Interviewer: The target is the KEOPS complex Pcc1-like subunit from Sulfolobaceae: MSKIKIKYNTENSEEIYRSIKVDNIDLPDGMKINVNKGDNYIEIYIEMEIKSSKDILTLRNTADEILAHIEVIEKVISNVNS

The starting binder is a nanobody, numbered sequentially along its chain: QVQLVESGGGSVQAGGSLRLSCAASGSTFSIYTMGWYRQAPGKQRELVAAITTSGYPAYADFVKGRFTISRDNAKNTVYLQMNSLKPEDTAVYYCKAERPRRLRGSGDYDYWGQGTQVTVSS

Co-folded model of the target and the binder:
């Protein structure tokens, strides 16, 4: 069982929590995601049973997708244009 | 490197629907985070919706479930389905392509379309 922990500091933890929690419905086989919310942070735990090198790539890609999703959620909340 | 062309704008009565399209050409569409922005006269441009390379969407609060962003990487196109339109949705709508922040290098640019007018009458 391999684990990734993401701690994301944010003032928008409630909105991110709602958005990430809904997206947990369609997980790859053997993966579990747990999301905890604090006042100024989100913690995301990704656990996956690793049976092959493909599973390692899946775990990394899932973490990358979660971070990308947080980025766009933060953009819409703050309405910041870069 | 990337050219974006919006279409689907027009005039509609309040409560109506429009579907905006943004067609991309030039570079590989699938590597870009796509967004829809709008700007009403005398107001600042604001982000309406964005969608990740993998298809995860995010929406501004004022959308309130009325709009849906989607992408079709095979057609190099991003869409904004706009339902239950209100007069305050009247604006020029712009498509944006940008690299995810964690993958952006020195040679990466943001790309904008020319915009499409949406007008919602009472």
């Amino acid at each position: 069982m391999s684990k990734i922990k993401i701690k994301y500091n944010t003032e928008n933890s409630e909105e991110i929590y709602r958005s990430i929690k809904v997206d947990n419905i369609d997980l790859p086989d053997g993966m579990k995601i747990n999301v905890n919310k604090g006042d100024n942070y989100i913690e995301i735990y990704i656990e996956m049973e690793i049976k092959s090198s493909k599973d390692i790539l899946t775990l990394r890609n899932t973490a990358d997708e979660i971070l990308a999703h947080i980025e766009v959620i933060e953009k819409v909340i703050s309405n910041v244009n870069s | 490197q990337v050219q974006l062309v919006e279409s689907g704008g027009g005039s509609v009565q309040a409560g109506g629907s429009l579907r905006l399209s943004c067609a991309a050409s030039g570079s590989t569409f699938s590597i870009y985070t796509m967004g829809w922005y709008r700007q009403a006269p005398g107001k600042q441009r604001e982000l309406v919706a964005a969608i990740t390379t993998s298809g995860y969407p995010a929406y501004a609060d004022f959308v309130k479930g009325r709009f849906t962003i989607s992408r079709d990487n095979a057609k190099n196109t991003v869409y904004l389905q706009m339902n239950s339109l209100k007069p305050e949705d009247t604006a020029v709508y712009y498509c944006k392509a940008e690299r995810p922040r964690r993958l952006r290098g020195s040679g990466d640019y943001d790309y904008w379309g020319q915009g499409t007018q949406v007008t919602v009458s009472s």

Designer: Every structure and binding outcome here is computed, not measured.

Interviewer: The first candidate is Y56R, in CDR2. What happens?

Designer: It is predicted to strengthen binding, and it becomes the working design. The tyrosine rests against the target's E65 and H69. Arginine keeps the H69 contact and reaches the target's D23, forming a salt bridge. A long, positive side chain probably suits this acidic patch better than an aromatic ring does.

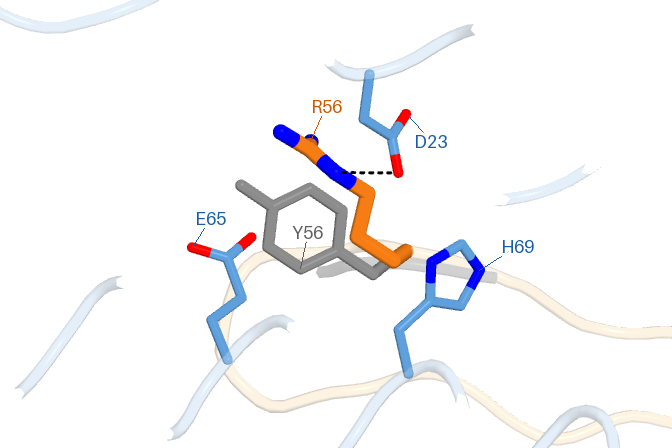
Y56R beside the target's D23, E65 and H69, with the old side chain gray, the new one orange and target residues blue. These views use one predicted model apiece and draw its polar contacts as dashes; the description keeps to bonds found in a majority of the models.

Interviewer: What about A58I in CDR2 together with E98K in CDR3?

Designer: That pair is predicted to weaken binding sharply, so it is dropped. A58 nestles against the target's V72, I73 and V76, while E98 forms a salt bridge with its K75, despite lying near the like-charged E71. The candidate has no reliable bound structure. Isoleucine may crowd the helix, and lysine may repel K75, but the two effects can't be separated.

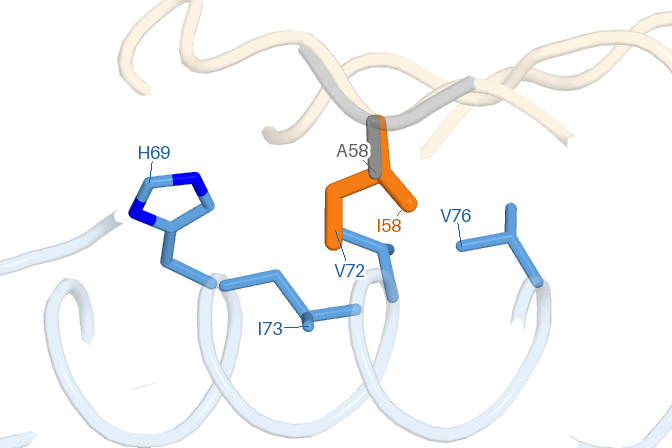
A58I overlaid on the working design's pose, with the target's H69, V72, I73 and V76.

Interviewer: How does T52N, also in CDR2, fare?

Designer: Predicted binding weakens greatly, and threonine stays. T52 lies against the target's A68 and H69, and with asparagine the nanobody can't be placed with confidence. My inference is that threonine's compact, branched shape fits this spot, whereas a longer, more polar amide does not.

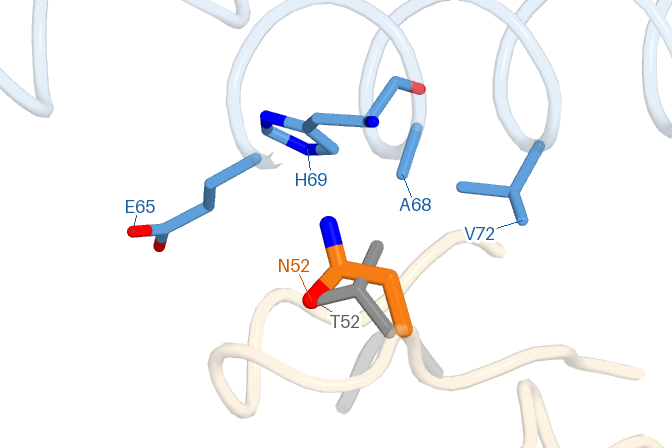
T52N overlaid on the working design's pose, with the target's E65, A68, H69 and V72.

Interviewer: And R102D, in CDR3?

Designer: It is expected to weaken binding severely and is set aside. The arginine makes a salt bridge with the target's D64 and leans on L67. No dependable pose emerges with aspartate, which would put a negative charge next to D64 and likely turn attraction into repulsion.

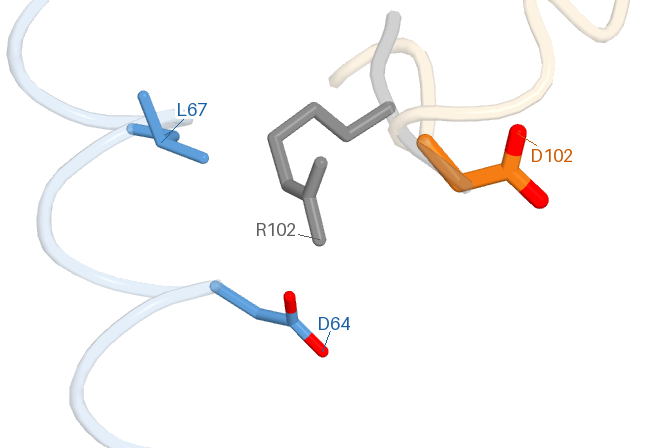
R102D with the target's D64 and L67.

Interviewer: Suppose that position takes leucine, R102L, along with T33I in CDR1.

Designer: The prediction is weaker binding, so neither edit is kept. Isoleucine turns the binder's grazing contact with the target's V72 into real packing. Leucine still touches the target's L67 but cannot pair with D64. Losing that polar partner may outweigh the added hydrophobic contact, though either edit could be responsible.

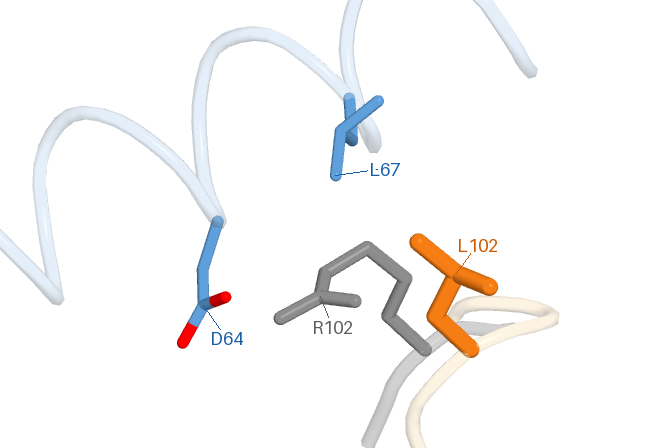
R102L with the target's D64 and L67.

Interviewer: What does A50L do in CDR2?

Designer: It is predicted to weaken binding by a wide margin, and alanine remains. A50 sits directly against the target's V72, and the leucine version yields no trustworthy complex. Leucine is chemically a good match for valine, so the likelier problem is its size.

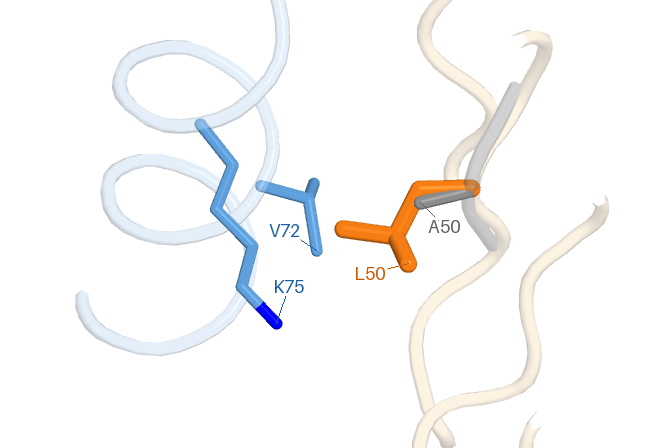
A50L overlaid on the working design's pose, with the target's V72 and K75.

Interviewer: Take P57A with Y59L, both in CDR2.

Designer: Together they strengthen predicted binding, and both join R56 in the working design. Locally, little changes. Position 57 keeps its backbone hydrogen bond to the target's H69, and leucine only brushes the target's V76, as tyrosine does. Elsewhere, the binder's framework K64 gains a salt bridge with the target's E15. The edits may let the neighbouring chain settle differently, but neither can be credited alone.

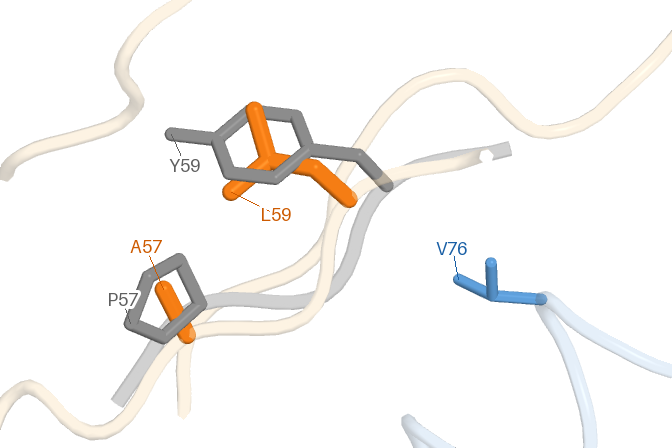
P57A and Y59L with the target's V76.

Interviewer: How about R56L combined with R101F in CDR3?

Designer: Modelled binding weakens drastically, and both arginines stay. R56 has a salt bridge to the target's D23, a hydrogen bond to that residue's backbone, and packing against D23 and H69. R101 bonds to the target's E71 through its own backbone. The candidate has no convincing pose. Two hydrophobic groups facing acidic residues are plausibly a poor match, although their separate costs are unknown.

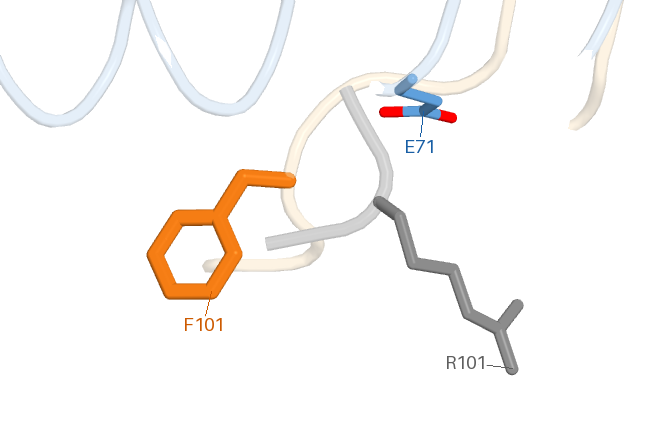
R101F overlaid on the working design's pose, with the target's E71.

Interviewer: What comes of A57T plus L103R in CDR3?

Designer: They are predicted to weaken binding greatly and are discarded. A57 meets the target's H69 through a backbone hydrogen bond, and L103 only skims the target's D64. With both edits, the placement becomes uncertain. The contacts don't explain this, since threonine could keep a backbone bond and arginine might seem a natural partner for D64.

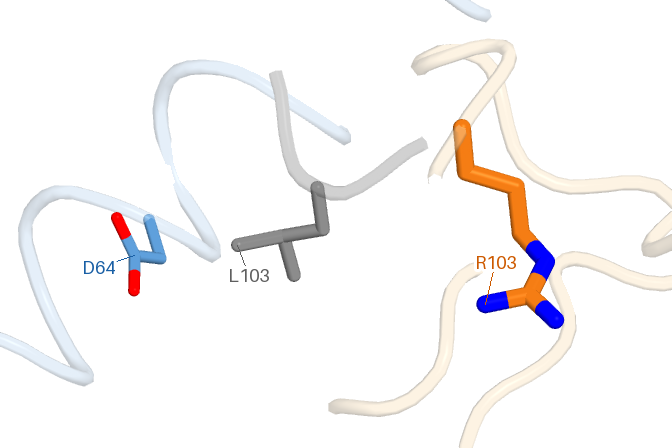
L103R overlaid on the working design's pose, with the target's D64.

Interviewer: What if R56Y restores the original tyrosine?

Designer: Binding is predicted to weaken substantially, so arginine holds its place. Tyrosine lies against the target's D23, E65 and H69, but both the salt bridge and the hydrogen bond to D23 disappear. So do the hydrogen bonds from the binder's T52 to E65 and from its A57 backbone to H69. This suggests that R56 helps seat the whole loop.

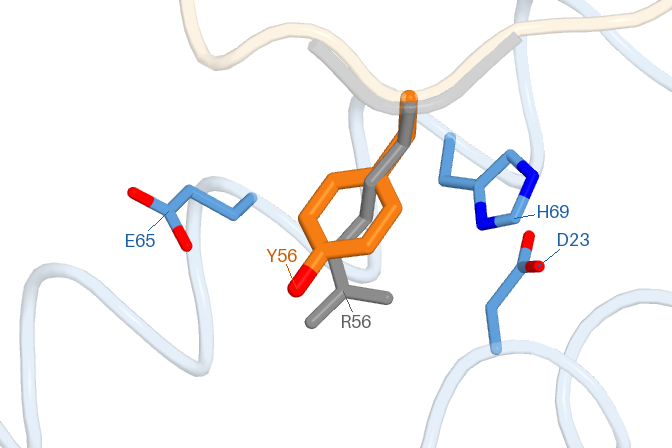
R56Y with the target's D23, E65 and H69.

Interviewer: And T53R, in CDR2?

Designer: This edit is predicted to strengthen binding greatly, and the working design takes it on. Threonine offers the target's E65 a hydrogen bond. Arginine packs against E65, forms a salt bridge with it and makes a backbone hydrogen bond too. The binder's R56 also gains a hydrogen bond to the target's N24. Arginine's reach and charge seem to engage the glutamate much more fully.

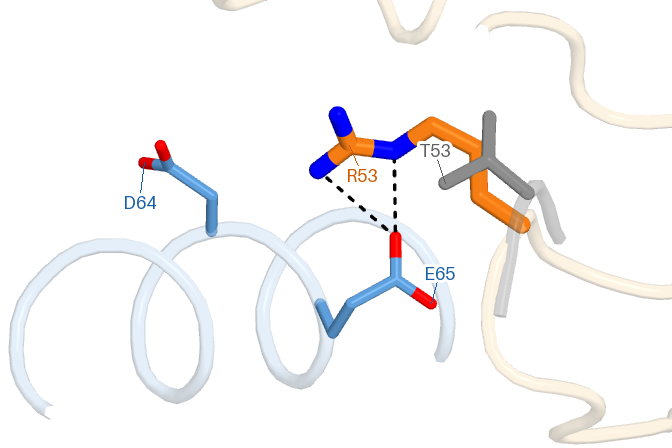
T53R with the target's D64 and E65.

Interviewer: What is the effect of T52S?

Designer: Predicted binding weakens steeply, and the edit is not kept. Serine still touches the target's A68 but loses threonine's packing on H69 and hydrogen bond to E65. The binder's R53 loses its hold on E65 as well. New salt bridges, from the binder's R56 to E65 and its R102 to the target's E71, don't compensate. Serine lacks only a methyl group, so with the asparagine result, this points to a need for threonine's particular shape.

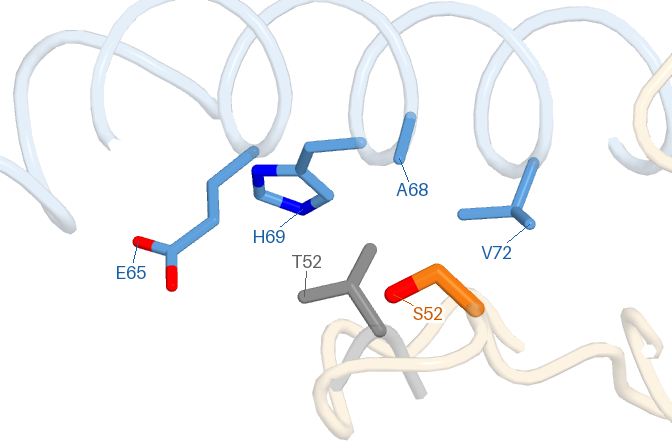
T52S with the target's E65, A68, H69 and V72.

Interviewer: How does R102N compare?

Designer: Predicted binding is essentially unchanged, and the working design keeps arginine. Asparagine replaces the salt bridge to the target's D64 with a hydrogen bond and still rests on L67. A positive charge therefore looks optional. A polar partner for D64 seems to be enough, which fits the poorer results with aspartate and with the pair containing leucine.

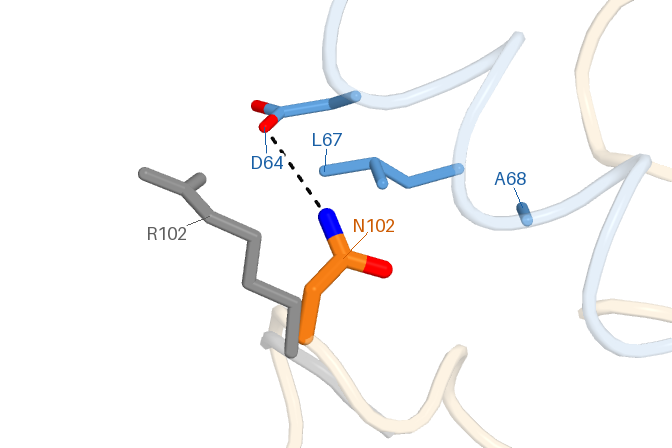
R102N with the target's D64, L67 and A68.

Interviewer: What does A50L do now that R53, A57 and L59 are present?

Designer: It weakens predicted binding again, less severely, and is left out. Leucine reaches the target's K75 as well as V72, and the binder's T52 picks up contact with V72. However, R53 loses its packing and backbone bond with the target's E65, and R56 loses its bond to N24. The extra bulk appears to nudge CDR2 away from its polar partners.

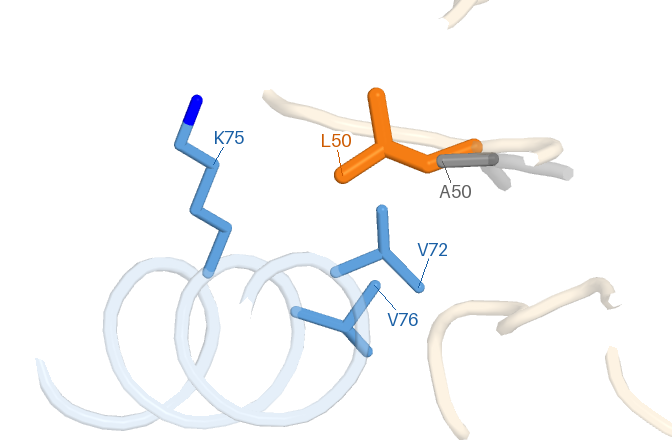
A50L with the target's V72, K75 and V76.

Interviewer: What about T33E, in CDR1?

Designer: A large weakening of binding is predicted, so T33 stays. Threonine just grazes the target's V72, and glutamate makes only faint contact with A68 and V72. Yet the nanobody shifts, and its R53 loses the salt bridge, backbone bond and packing with the target's E65. A charge beside that nonpolar surface is probably unwelcome, even at a position that contributes little directly.

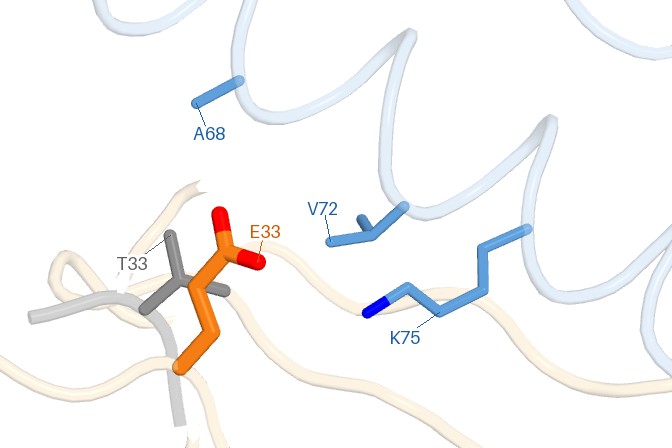
T33E with the target's A68, V72 and K75.

Interviewer: Consider A58F together with R101H.

Designer: The pair is computed to weaken binding heavily and is not adopted. Phenylalanine contacts the target's H69 and V72, giving up alanine's contacts with I73 and V76. Histidine keeps the backbone bond to the target's E71 but loses arginine's packing there. Some new contacts appear elsewhere, while the binder's T52 leaves H69 and its R53 loosens on E65. The ring may be too big for alanine's niche, but histidine could share the blame.

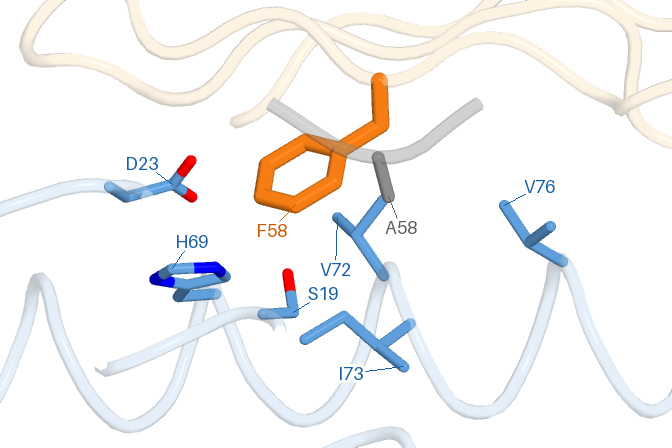
A58F with the target's S19, D23, H69, V72, I73 and V76.

Interviewer: And R53P with R56Y?

Designer: These are predicted to weaken binding markedly, and the working design stands. Proline gives up all of R53's interactions with the target's E65 and hardly reaches A68. Tyrosine stays against the target's D23 and H69 but loses E65 and N24. The pose moves, and the binder's T52 and S54 lose their hydrogen bonds to E65. Proline has neither a charge nor a backbone NH to offer, but R56Y is costly alone in an earlier candidate, so proline's share is unclear.

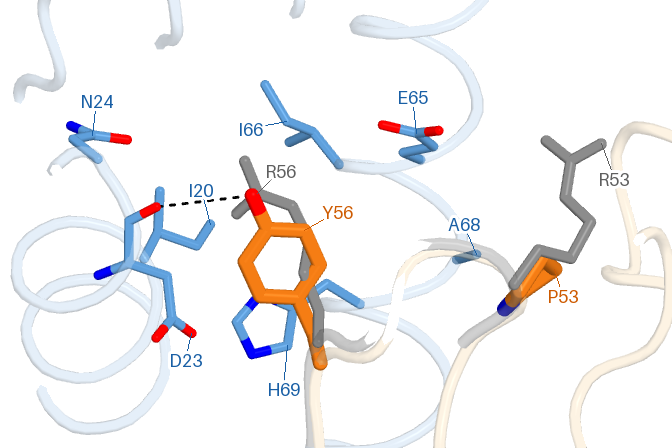
R53P and R56Y with the target's I20, D23, N24, E65, I66, A68 and H69.

Interviewer: Which design comes out best overall?

Designer: The one carrying T53R, Y56R, P57A and Y59L. It is predicted to bind far more strongly than the starting nanobody, with a confidently modelled interface. Its sequence is: QVQLVESGGGSVQAGGSLRLSCAASGSTFSIYTMGWYRQAPGKQRELVAAITRSGRAALADFVKGRFTISRDNAKNTVYLQMNSLKPEDTAVYYCKAERPRRLRGSGDYDYWGQGTQVTVSS

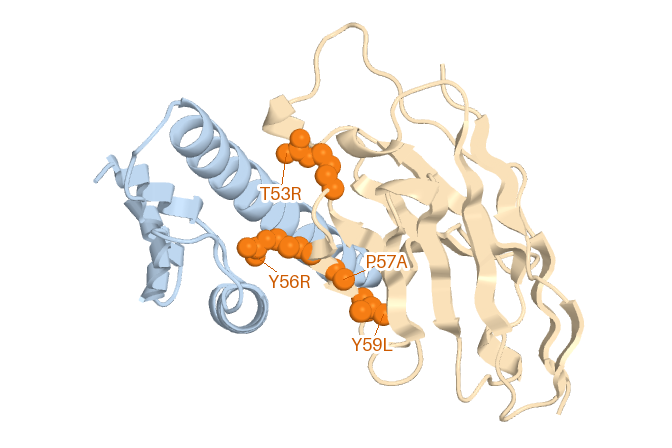
The whole final complex, with the target pale blue, the binder pale orange and the side chains that differ from the start as orange spheres.

Interviewer: So what does this target want from a binder?

Designer: The predictions favor a CDR2 that meets the target's acidic patch with long, positive side chains. The binder's R53 pairs with E65, supported by hydrogen bonds from T52 and S54, while its R56 lies across D23, E65 and H69 and bonds to N24. Position 52 does best as threonine, and the backbone at 57 bonds to the target's H69.

Against the target's hydrophobic V72, I73 and V76, small side chains are favored: alanine at binder position 50 and probably at 58, though 58 changes only in paired edits. The framework's L47 covers the neighbouring K75, V76 and N79.

Around the edges, the binder's R101 lies against E71, its E98 pairs with K75 and its K64 with E15, though none is tested alone. Position 102 favors a hydrogen-bond donor for the target's D64, either arginine or asparagine.

The predictions argue against acidic residues at binder positions 33 and 102, extra bulk at 50, and tyrosine at 56. Above all, they disfavor edits that add contacts locally while loosening CDR2's grip on the target's E65.